# Substitutions in a nanobody designed against bacteriohemerythrin

Target, bacteriohemerythrin from Bacteroidia (possibly a single domain): MTIEWNEKFSVSNTAIDAEHKSLFDALNSFYQGVQSGASNESLAALLTKLADYAATHFRSEEIFMKKIGFPELDRHKQEHQAFAEKIGGFLESYNSGKAPASFEVTHFIMDWIVNHIKREDMKYAKFSQGR

Starting binder, a nanobody (VHH): QVQLQESGGGLVQAGGSLRLSCTTSGLTDDDYTLSWFRQAPGEEREFVGAIMVEFDFTDYADSVKGRFTISRDNAKNTFYLQMNSLKTEDTAVYYCAARRYYSSIFKRPKYYWGQGTQVTVSS

The two are predicted to dock like this:
């Protein structure tokens, strides 16, 4: 069971689209770890890798949004920071042995990534096309 | 104007099977997760399983994995919970719910709930 990138998620930017594909891959790896009953150490490692991909990707998006003068850049950055903080909380929970229910972690991350790309990232894509 | 209606609850012997239905209306796109929850008397509402409609991605609580299956019939705007190998601890009111994808981690998602259907598993 995987969540796959498809053309609905394209922001018409090859580099950013490739970064989104890498985020889906990292997400699927984390979910497969959860489904296989991986140790908290292994899950924390997979989630750290997802967080690293996200951080690199967020920097790419924020540079692009600044370059095109996207008016909602500051709000978009706050969304990125809030996601990073939530992932940090999940990591701390895995390391302390107090991990939340698996569906809460996976559903939050899946929802956020899918919604962020389809709705928030698409805003800067449309802005770029209209300039 | 999202509305959900469960049906198919009833009395069944342990080891038996039952299929619940959730008919939906007002879902105008695929940006929803449909979920099943259950609540036994005196207990908090418990996650059973979910389907992310856009991907046909399903997830289940550990207590029901391998016994329960979620499926959809897009032509009928209906989602199902197939419950096999039922146990007395599966006795509960079952709720269908729909949720839009999270738009911000600072806001709780809004669930739209059905009225619930009783499932009773006798020994």
């Amino acid at each position: 069971m995987t969540i796959e990138w498809n053309e609905k998620f394209s922001v018409s930017n090859t580099a950013i689209d490739a970064e989104h594909k890498s985020l889906f891959d990292a997400l699927n790896s984390f979910y497969q770890g959860v489904q296989s009953g991986a140790s908290n150490e292994s899950l924390a490692a997979l989630l750290t890798k997802l967080a690293d991909y996200a951080a690199t990707h967020f920097r790419s998006e924020e540079i692009f949004m600044k370059k095109i003068g996207f008016p909602e850049l500051d709000r978009h950055k706050q969304e990125h920071q809030a996601f990073a903080e939530k992932i940090g909380g999940f990591l701390e929970s895995y390391n302390s042995g107090k991990a939340p229910a698996s569906f809460e972690v996976t559903h939050f991350i899946m929802d956020w990534i899918v919604n962020h790309i389809k709705r928030e990232d698409m805003k800067y894509a449309k802005f770029s096309q209209g300039r | 104007q999202v509305q959900l209606q469960e049906s198919g609850g009833g009395l069944v012997q342990a080891g038996g099977s039952l299929r619940l239905s959730c008919t939906t209306s007002g879902l105008t796109d695929d940006d929803y997760t449909l979920s099943w929850f259950r609540q036994a008397p005196g207990e908090e509402r418990e996650f059973v399983g979910a389907i992310m409609v856009e991907f046909d991605f399903t997830d289940y609580a550990d207590s029901v994995k391998g016994r329960f299956t979620i499926s959809r019939d897009n032509a009928k705007n209906t989602f199902y919970l197939q419950m096999n190998s039922l146990k007395t601890e599966d006795t509960a009111v079952y709720y269908c719910a729909a949720r839009r994808y999270y738009s911000s981690i600072f806001k709780r998602p809004k669930y739209y709930w059905g009225q619930g259907t009783q499932v009773t598993v006798s020994s």

The site was a largely helical surface of the target, together with its N-terminal residues. The binder's CDR2 lay against target Met1, Ile3, Phe9, Tyr31, Met110 and Val114, and its framework residue Phe47 met target Phe103 and His107. CDR3 reached target Ala82, Phe108, Trp112 and Asn115, while target Asp111, Lys118 and Arg119 took part in salt bridges. Residues are numbered sequentially along each chain, not by an antibody scheme.

All structures and effects on binding came from computation rather than experiment. Each variant was made from and compared with the baseline, the best design up to that point.

## Phe55→Leu

Phe55→Leu in CDR2 ranked about the same as the starting design and was not kept. Leucine touched the same target residues as phenylalanine, Ile3, Phe9 and Val114, suggesting that an aliphatic side chain could stand in for the ring on this hydrophobic patch.

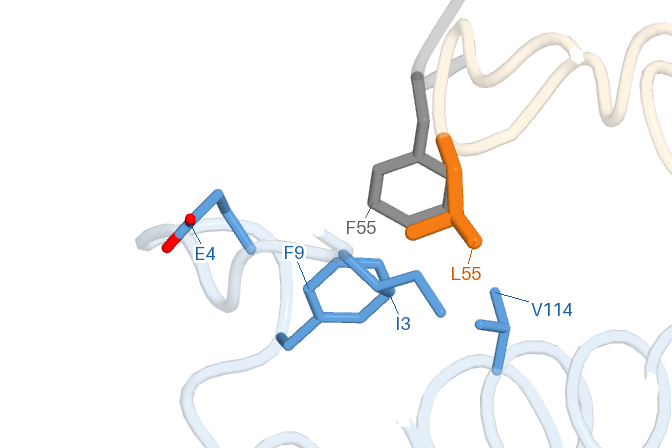
Phe55→Leu beside target Ile3, Phe9 and Val114, with the old side chain gray, the new one orange and target residues blue. The close-ups each come from a single predicted structure, whose polar contacts are dashed; the text counts only contacts that most of the models share.

## Tyr101→Arg

Tyr101→Arg in CDR3 left predicted affinity essentially unchanged, and the baseline stood. Arginine kept tyrosine's contact with target Val114 and exchanged Asn115 for Asp111. It also brought positive charge near target Lys118, whose salt bridge with binder Asp31 was lost. Attraction and repulsion may have offset each other.

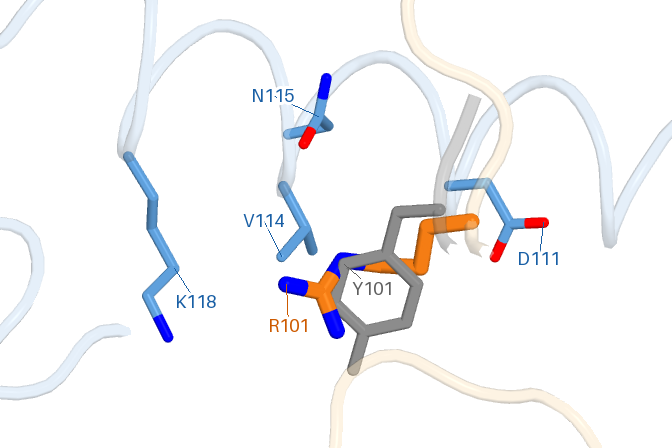
Tyr101→Arg among target Asp111, Val114, Asn115 and Lys118.

## Tyr101→Phe + Ser104→Gly

The CDR3 pair Tyr101→Phe + Ser104→Gly was expected neither to help nor to hurt, and was not adopted. Binder Phe101 still lay against target Val114 and Asn115 and added Asp111, so the tyrosine hydroxyl appeared dispensable. Binder position 104 only grazed the target as either serine or glycine.

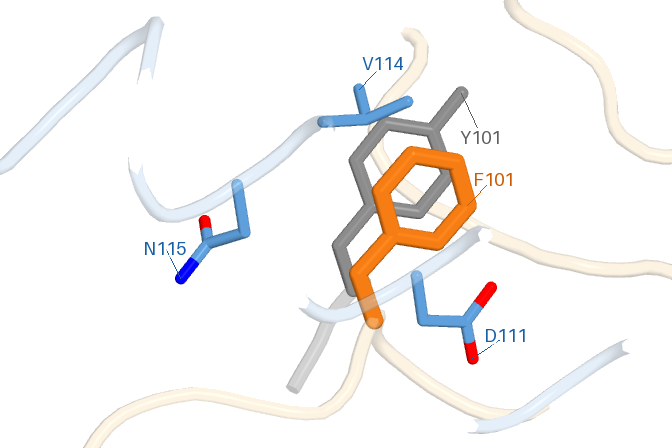
Tyr101→Phe with target Asp111, Val114 and Asn115.

## Met52→Phe

Met52→Phe in CDR2 was predicted to stabilize the complex and became the baseline. Methionine had contacted target Met110 and Asp111, whereas the ring lay against His107 and Met110, plausibly better partners for a flat, nonpolar group.

Nearby, binder Thr33 gained a hydrogen bond to target Asp111, and binder Glu54 gained a backbone hydrogen bond to target Asn6 and contact with Val114. Binder Asp31 lost its salt bridge to target Lys118, and binder Tyr101 its packing against target Asn115.

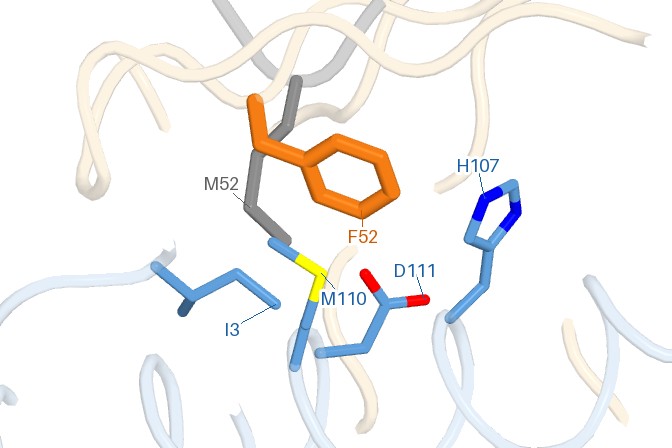
Met52→Phe near target His107, Met110 and Asp111.

## Phe55→Tyr + Asp56→Met + Arg99→Asn

Phe55→Tyr + Asp56→Met + Arg99→Asn ranked worse and was discarded. In the new baseline, binder Phe55 sat among target Ile3, Phe9, Phe24, Met110, Ile113 and Val114. Tyrosine instead lay against Val114 and Lys118 and hydrogen-bonded to Asn115, perhaps because its hydroxyl suited the hydrophobic pocket poorly. The salt bridge from binder Arg99 in CDR3 to target Asp111 also disappeared, and binder Met56 made no lasting contact. No single substitution could be blamed.

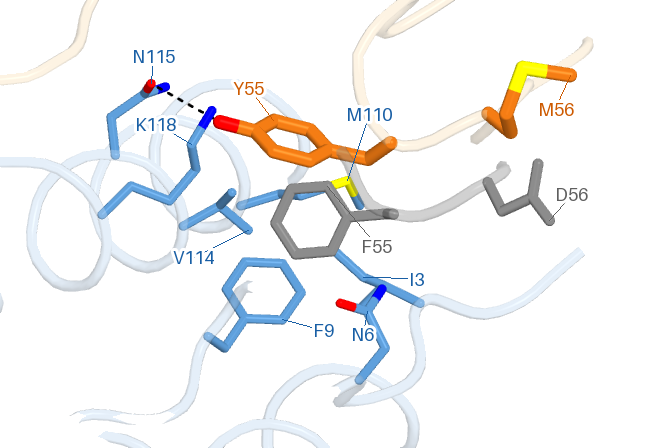
Phe55→Tyr and Asp56→Met with target Ile3, Phe9, Val114, Asn115 and Lys118.

## Phe57→Asp

Phe57→Asp in CDR2 was expected to reduce affinity sharply and was rejected. The phenylalanine had covered target Met1, Thr2, Ile3, Tyr31 and Met110, and the variant could not be placed reliably on the target. A short, charged side chain was probably a poor match for this mostly nonpolar surface.

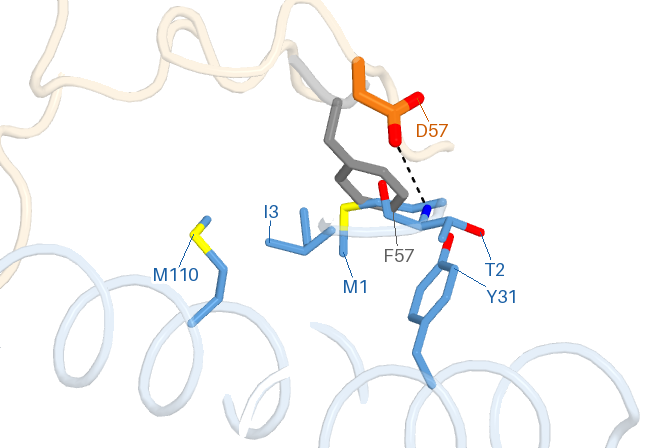
Phe57→Asp with target Met1, Thr2, Ile3, Tyr31 and Met110.

## Asp30→Tyr + Phe52→Tyr + Ser104→Tyr

The variant Asp30→Tyr + Phe52→Tyr + Ser104→Tyr ranked far worse, leaving the baseline in place. No dependable binding geometry emerged. In the baseline, binder Asp30 in CDR1 and Ser104 only brushed target Arg119 and Glu79, respectively, while binder Phe52 rested against target His107 and Met110. Position 52 was thus a plausible cause, although this variant did not isolate it.

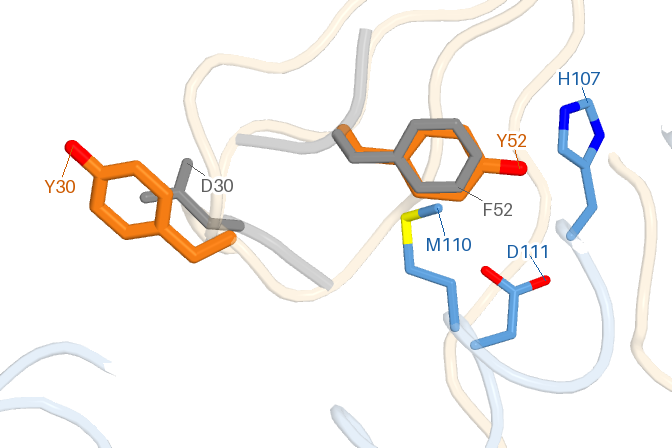
Phe52→Tyr and Asp30→Tyr, shown with target His107, Met110 and Asp111.

## Phe55→Asp + Ser104→Gly

Phe55→Asp + Ser104→Gly was predicted to destabilize the complex severely and was dropped. Its position on the target was uncertain. Because Ser104→Gly had been tolerated in an earlier pair, the likelier cause was replacing the ring in the target's hydrophobic pocket with a carboxylate, which is costly to remove from water.

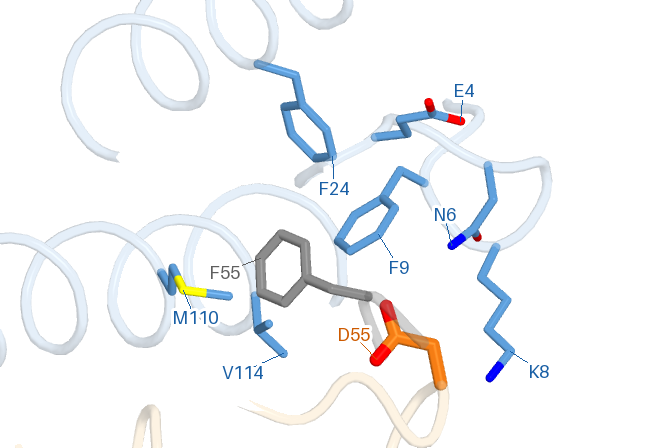
Phe55→Asp, laid onto the earlier design's pose, with target Phe9, Phe24, Met110 and Val114.

## Asp56→Gly + Arg99→Asn

Asp56→Gly + Arg99→Asn was expected to hurt greatly and was not retained. The complex could not be modelled with confidence. Binder Asp56 had only skimmed target Met1, but binder Arg99 had formed a salt bridge with target Asp111 that neutral asparagine could not reproduce. Both variants carrying Asn99 fared poorly, pointing to that bridge, though glycine may also have loosened CDR2.

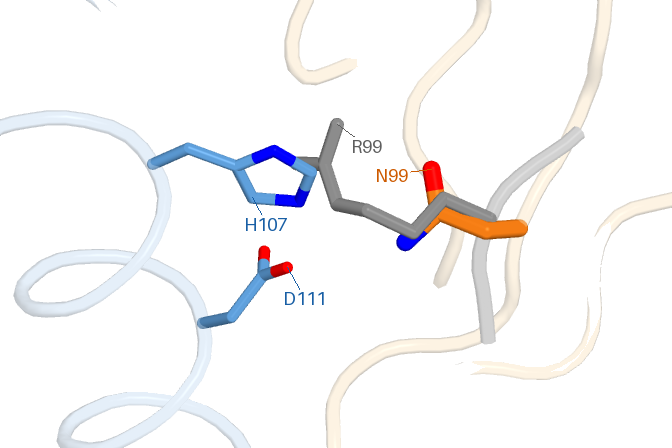
Arg99→Asn with target His107 and Asp111.

## Ala50→Leu + Ile105→Val

With Ala50→Leu + Ile105→Val, the design ranked worse, and the baseline was kept. Leucine in CDR2 made fuller contact with target His107 than alanine had. In CDR3, valine retained target Ala82 and Phe108 but lost isoleucine's contacts with Phe83 and Trp112. The hydrogen bonds gained with Met52→Phe also vanished. These losses may have outweighed the gains, which included a restored salt bridge from binder Asp31 to target Lys118.

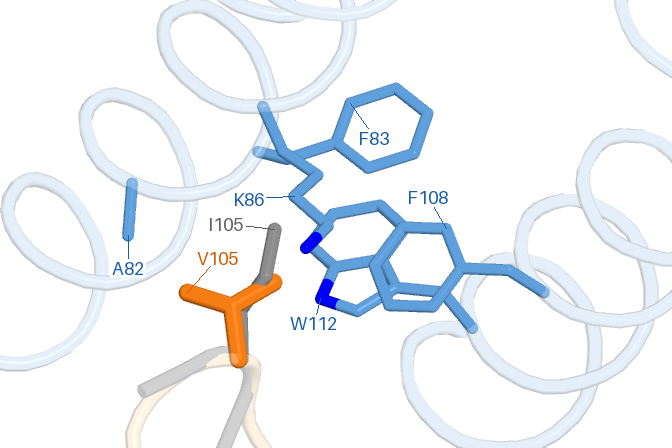
Ile105→Val beside target Ala82, Phe83, Phe108 and Trp112.

## Phe57→Met

Phe57→Met was expected to reduce affinity and was set aside. Methionine preserved contact with target Met1, Ile3, Tyr31 and Met110 but not Thr2, and the hydrogen bonds from binder Thr33 and Glu54 were again lost. The penalty was smaller than for aspartate, suggesting that hydrophobicity met part of the need here and a broad ring met it better.

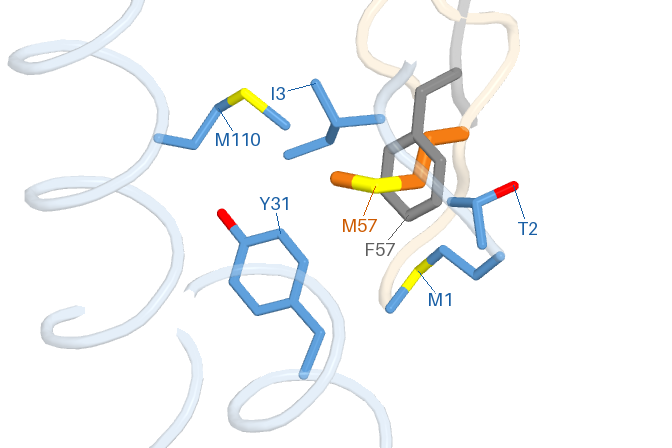
Phe57→Met among target Met1, Thr2, Ile3, Tyr31 and Met110.

## Val53→Leu + Glu54→Trp + Tyr101→Pro

Val53→Leu + Glu54→Trp + Tyr101→Pro ranked better, and all three substitutions entered the baseline. In CDR2, Trp54 gave up glutamate's salt bridge with target Lys118, but still lay against that residue and Val114 and extended to Lys8 and Phe9. Binder Leu53 formed a backbone hydrogen bond to target Lys8, and binder Pro101 touched target Asp111, Val114 and Asn115.

Binder Asp31 regained its salt bridge to target Lys118, while binder Thr33 and Tyr102 lost hydrogen bonds to target Asp111 and Asn115, respectively. The indole's wider coverage may have contributed, but its effect was not isolated.

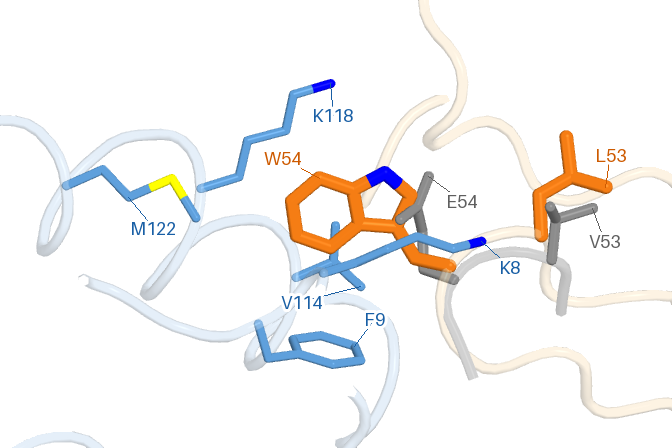
Glu54→Trp and Val53→Leu near target Lys8, Phe9, Val114 and Lys118.

## Arg100→Glu + Ser104→Val

In CDR3, Arg100→Glu + Ser104→Val was predicted to destabilize the complex and was not carried forward. Glutamate removed a positive charge near target Arg119 but found no stable partner, while valine gained contact with target Ala82 and Phe108. New salt bridges appeared from CDR1, and binder Pro101 exchanged target Asp111 for Arg119. These mostly favorable-looking changes did not explain the result.

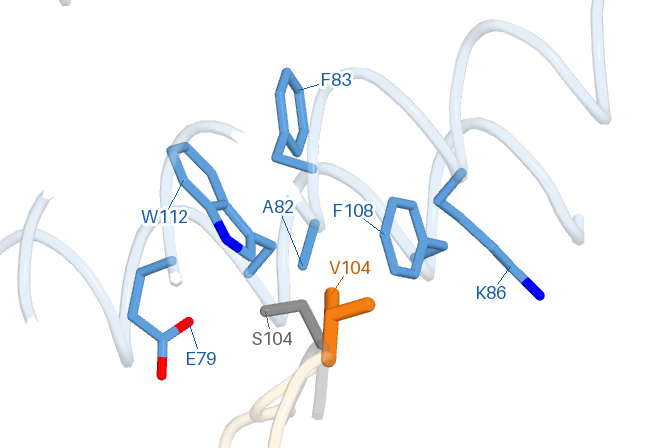
Ser104→Val with target Glu79, Ala82, Phe108 and Trp112.

## Phe52→Tyr

On its own, Phe52→Tyr ranked far worse and was rejected. Tyrosine kept the ring's contacts with target His107 and Met110 and added a hydrogen bond to His107, so the contacts alone gave no explanation. Burying the hydroxyl may have cost more than that bond returned.

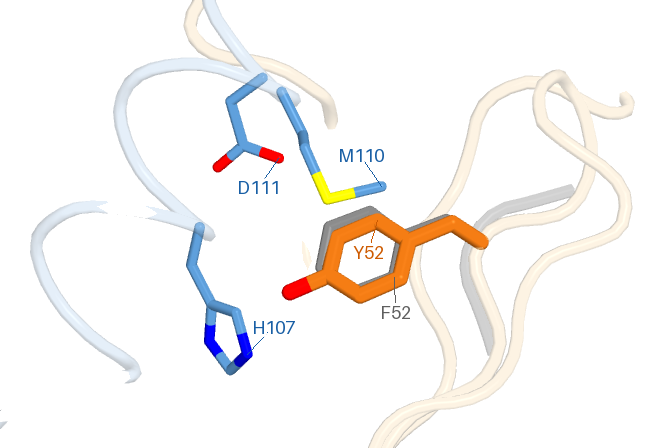
Phe52→Tyr beside target His107, Met110 and Asp111.

## Phe52→Tyr + Ile105→Phe + Arg108→Pro

A large reduction in affinity was expected for Phe52→Tyr + Ile105→Phe + Arg108→Pro, so the baseline held. Binder Tyr52 again hydrogen-bonded to target His107. Binder Ile105, by now only brushing target Glu79, gave way to a ring against target Ala82, and binder position 108 had no persistent contact before or after. Given its effect alone, Phe52→Tyr probably accounted for the loss.

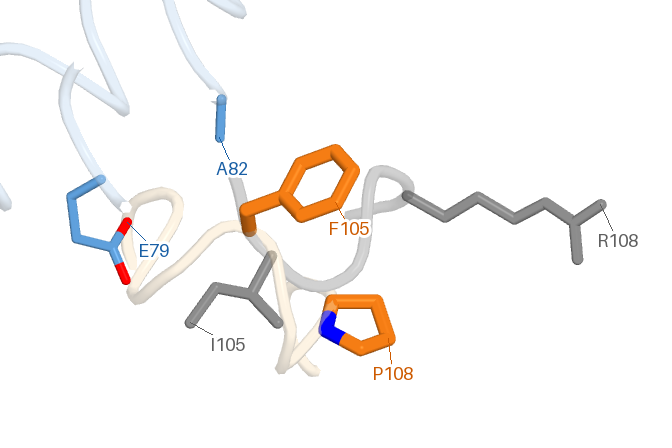
Ile105→Phe and Arg108→Pro, shown with target Glu79 and Ala82.

## Phe55→Trp + Ile105→Phe

Phe55→Trp + Ile105→Phe was expected to enhance affinity and became the baseline. Tryptophan retained target Ile3, Phe9, Phe24, Met110, Ile113 and Val114, added Glu4, and hydrogen-bonded to the backbone of Met110. An indole offers both a large nonpolar face and an NH donor, which may suit this pocket. Binder Phe105 again reached target Ala82, and either substitution could have contributed.

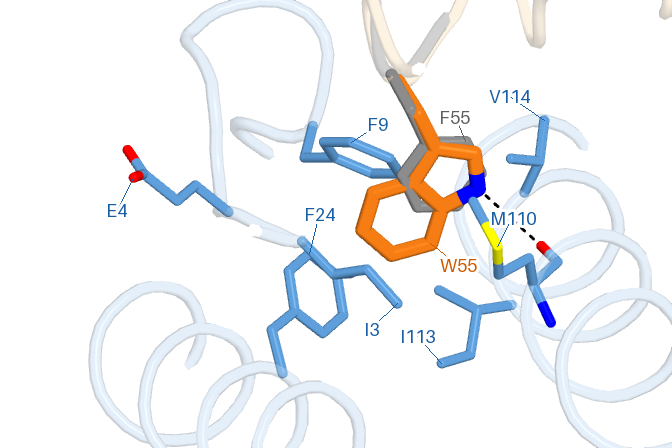
Phe55→Trp among target Ile3, Glu4, Phe9, Phe24, Met110, Ile113 and Val114.

## Asp56→Ser + Asp59→Gln + Tyr102→Glu

Asp56→Ser + Asp59→Gln + Tyr102→Glu was predicted to destabilize the complex strongly and was discarded. In CDR2, Gln59 kept aspartate's hydrogen bond to target His107, but lost the packing against it and the hydrogen bond to target Tyr31. In CDR3, Tyr102 had rested against target Phe108 and Asp111, with a backbone hydrogen bond to the latter. Glutamate hardly reached the target, possibly repelled by Asp111. Binder position 56 had little contact to lose, making the other two substitutions the likelier causes.

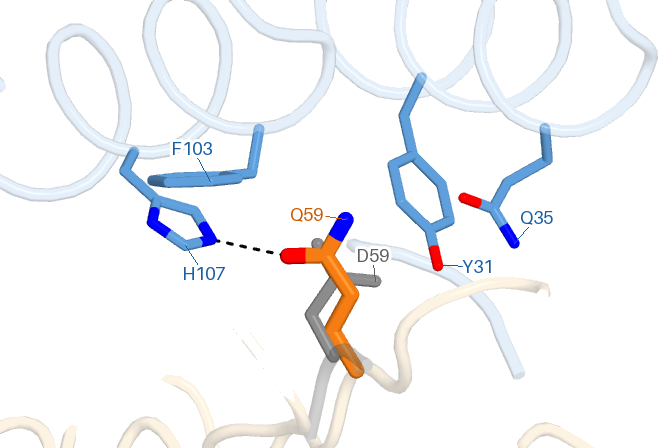
Asp59→Gln with target Tyr31, Gln35, Phe103 and His107.

## Final design

The best design overall: QVQLQESGGGLVQAGGSLRLSCTTSGLTDDDYTLSWFRQAPGEEREFVGAIFLWWDFTDYADSVKGRFTISRDNAKNTFYLQMNSLKTEDTAVYYCAARRPYSSFFKRPKYYWGQGTQVTVSS

It carried Met52→Phe + Val53→Leu + Glu54→Trp + Phe55→Trp + Tyr101→Pro + Ile105→Phe. It ranked far better than the starting design, and its interface was predicted with confidence.

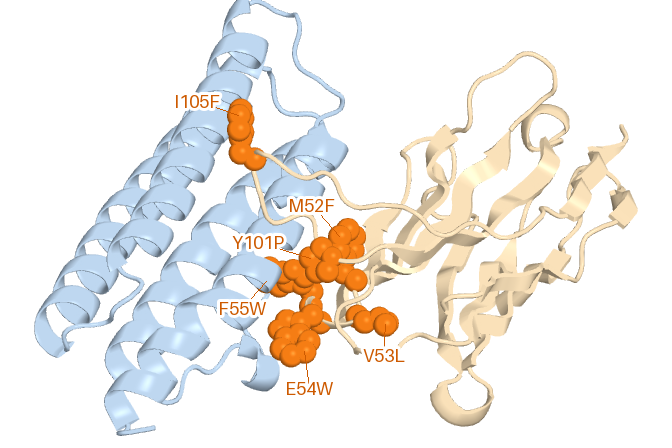
The final complex, with the target pale blue, the binder pale orange and side chains that differ from the start as orange spheres.

## What the target wants from a binder

The predictions favored an aromatic CDR2 over the target's hydrophobic surface. The clearest preferences were for binder Phe52 against target His107 and Met110, and binder Phe57 against the target's N-terminus and Tyr31. Binder position 55 favored a hydrophobic side chain by target Ile3, Phe9 and Val114: leucine matched phenylalanine, and tryptophan was part of an improved pair. Binder Leu53, Trp54, Pro101 and Phe105 were likewise supported only in combination, and position 101 accepted varied side chains.

Around this core, combined substitutions suggested keeping binder Asp59 for hydrogen bonds to target Tyr31 and His107, binder Arg99 for its salt bridge to target Asp111, and binder Tyr102 against target Phe108. The predictions disfavored tyrosine at binder position 52, aspartate or, less severely, methionine at 57, and probably aspartate or tyrosine at 55. An added hydrogen bond or salt bridge did not by itself signal a better-ranked design.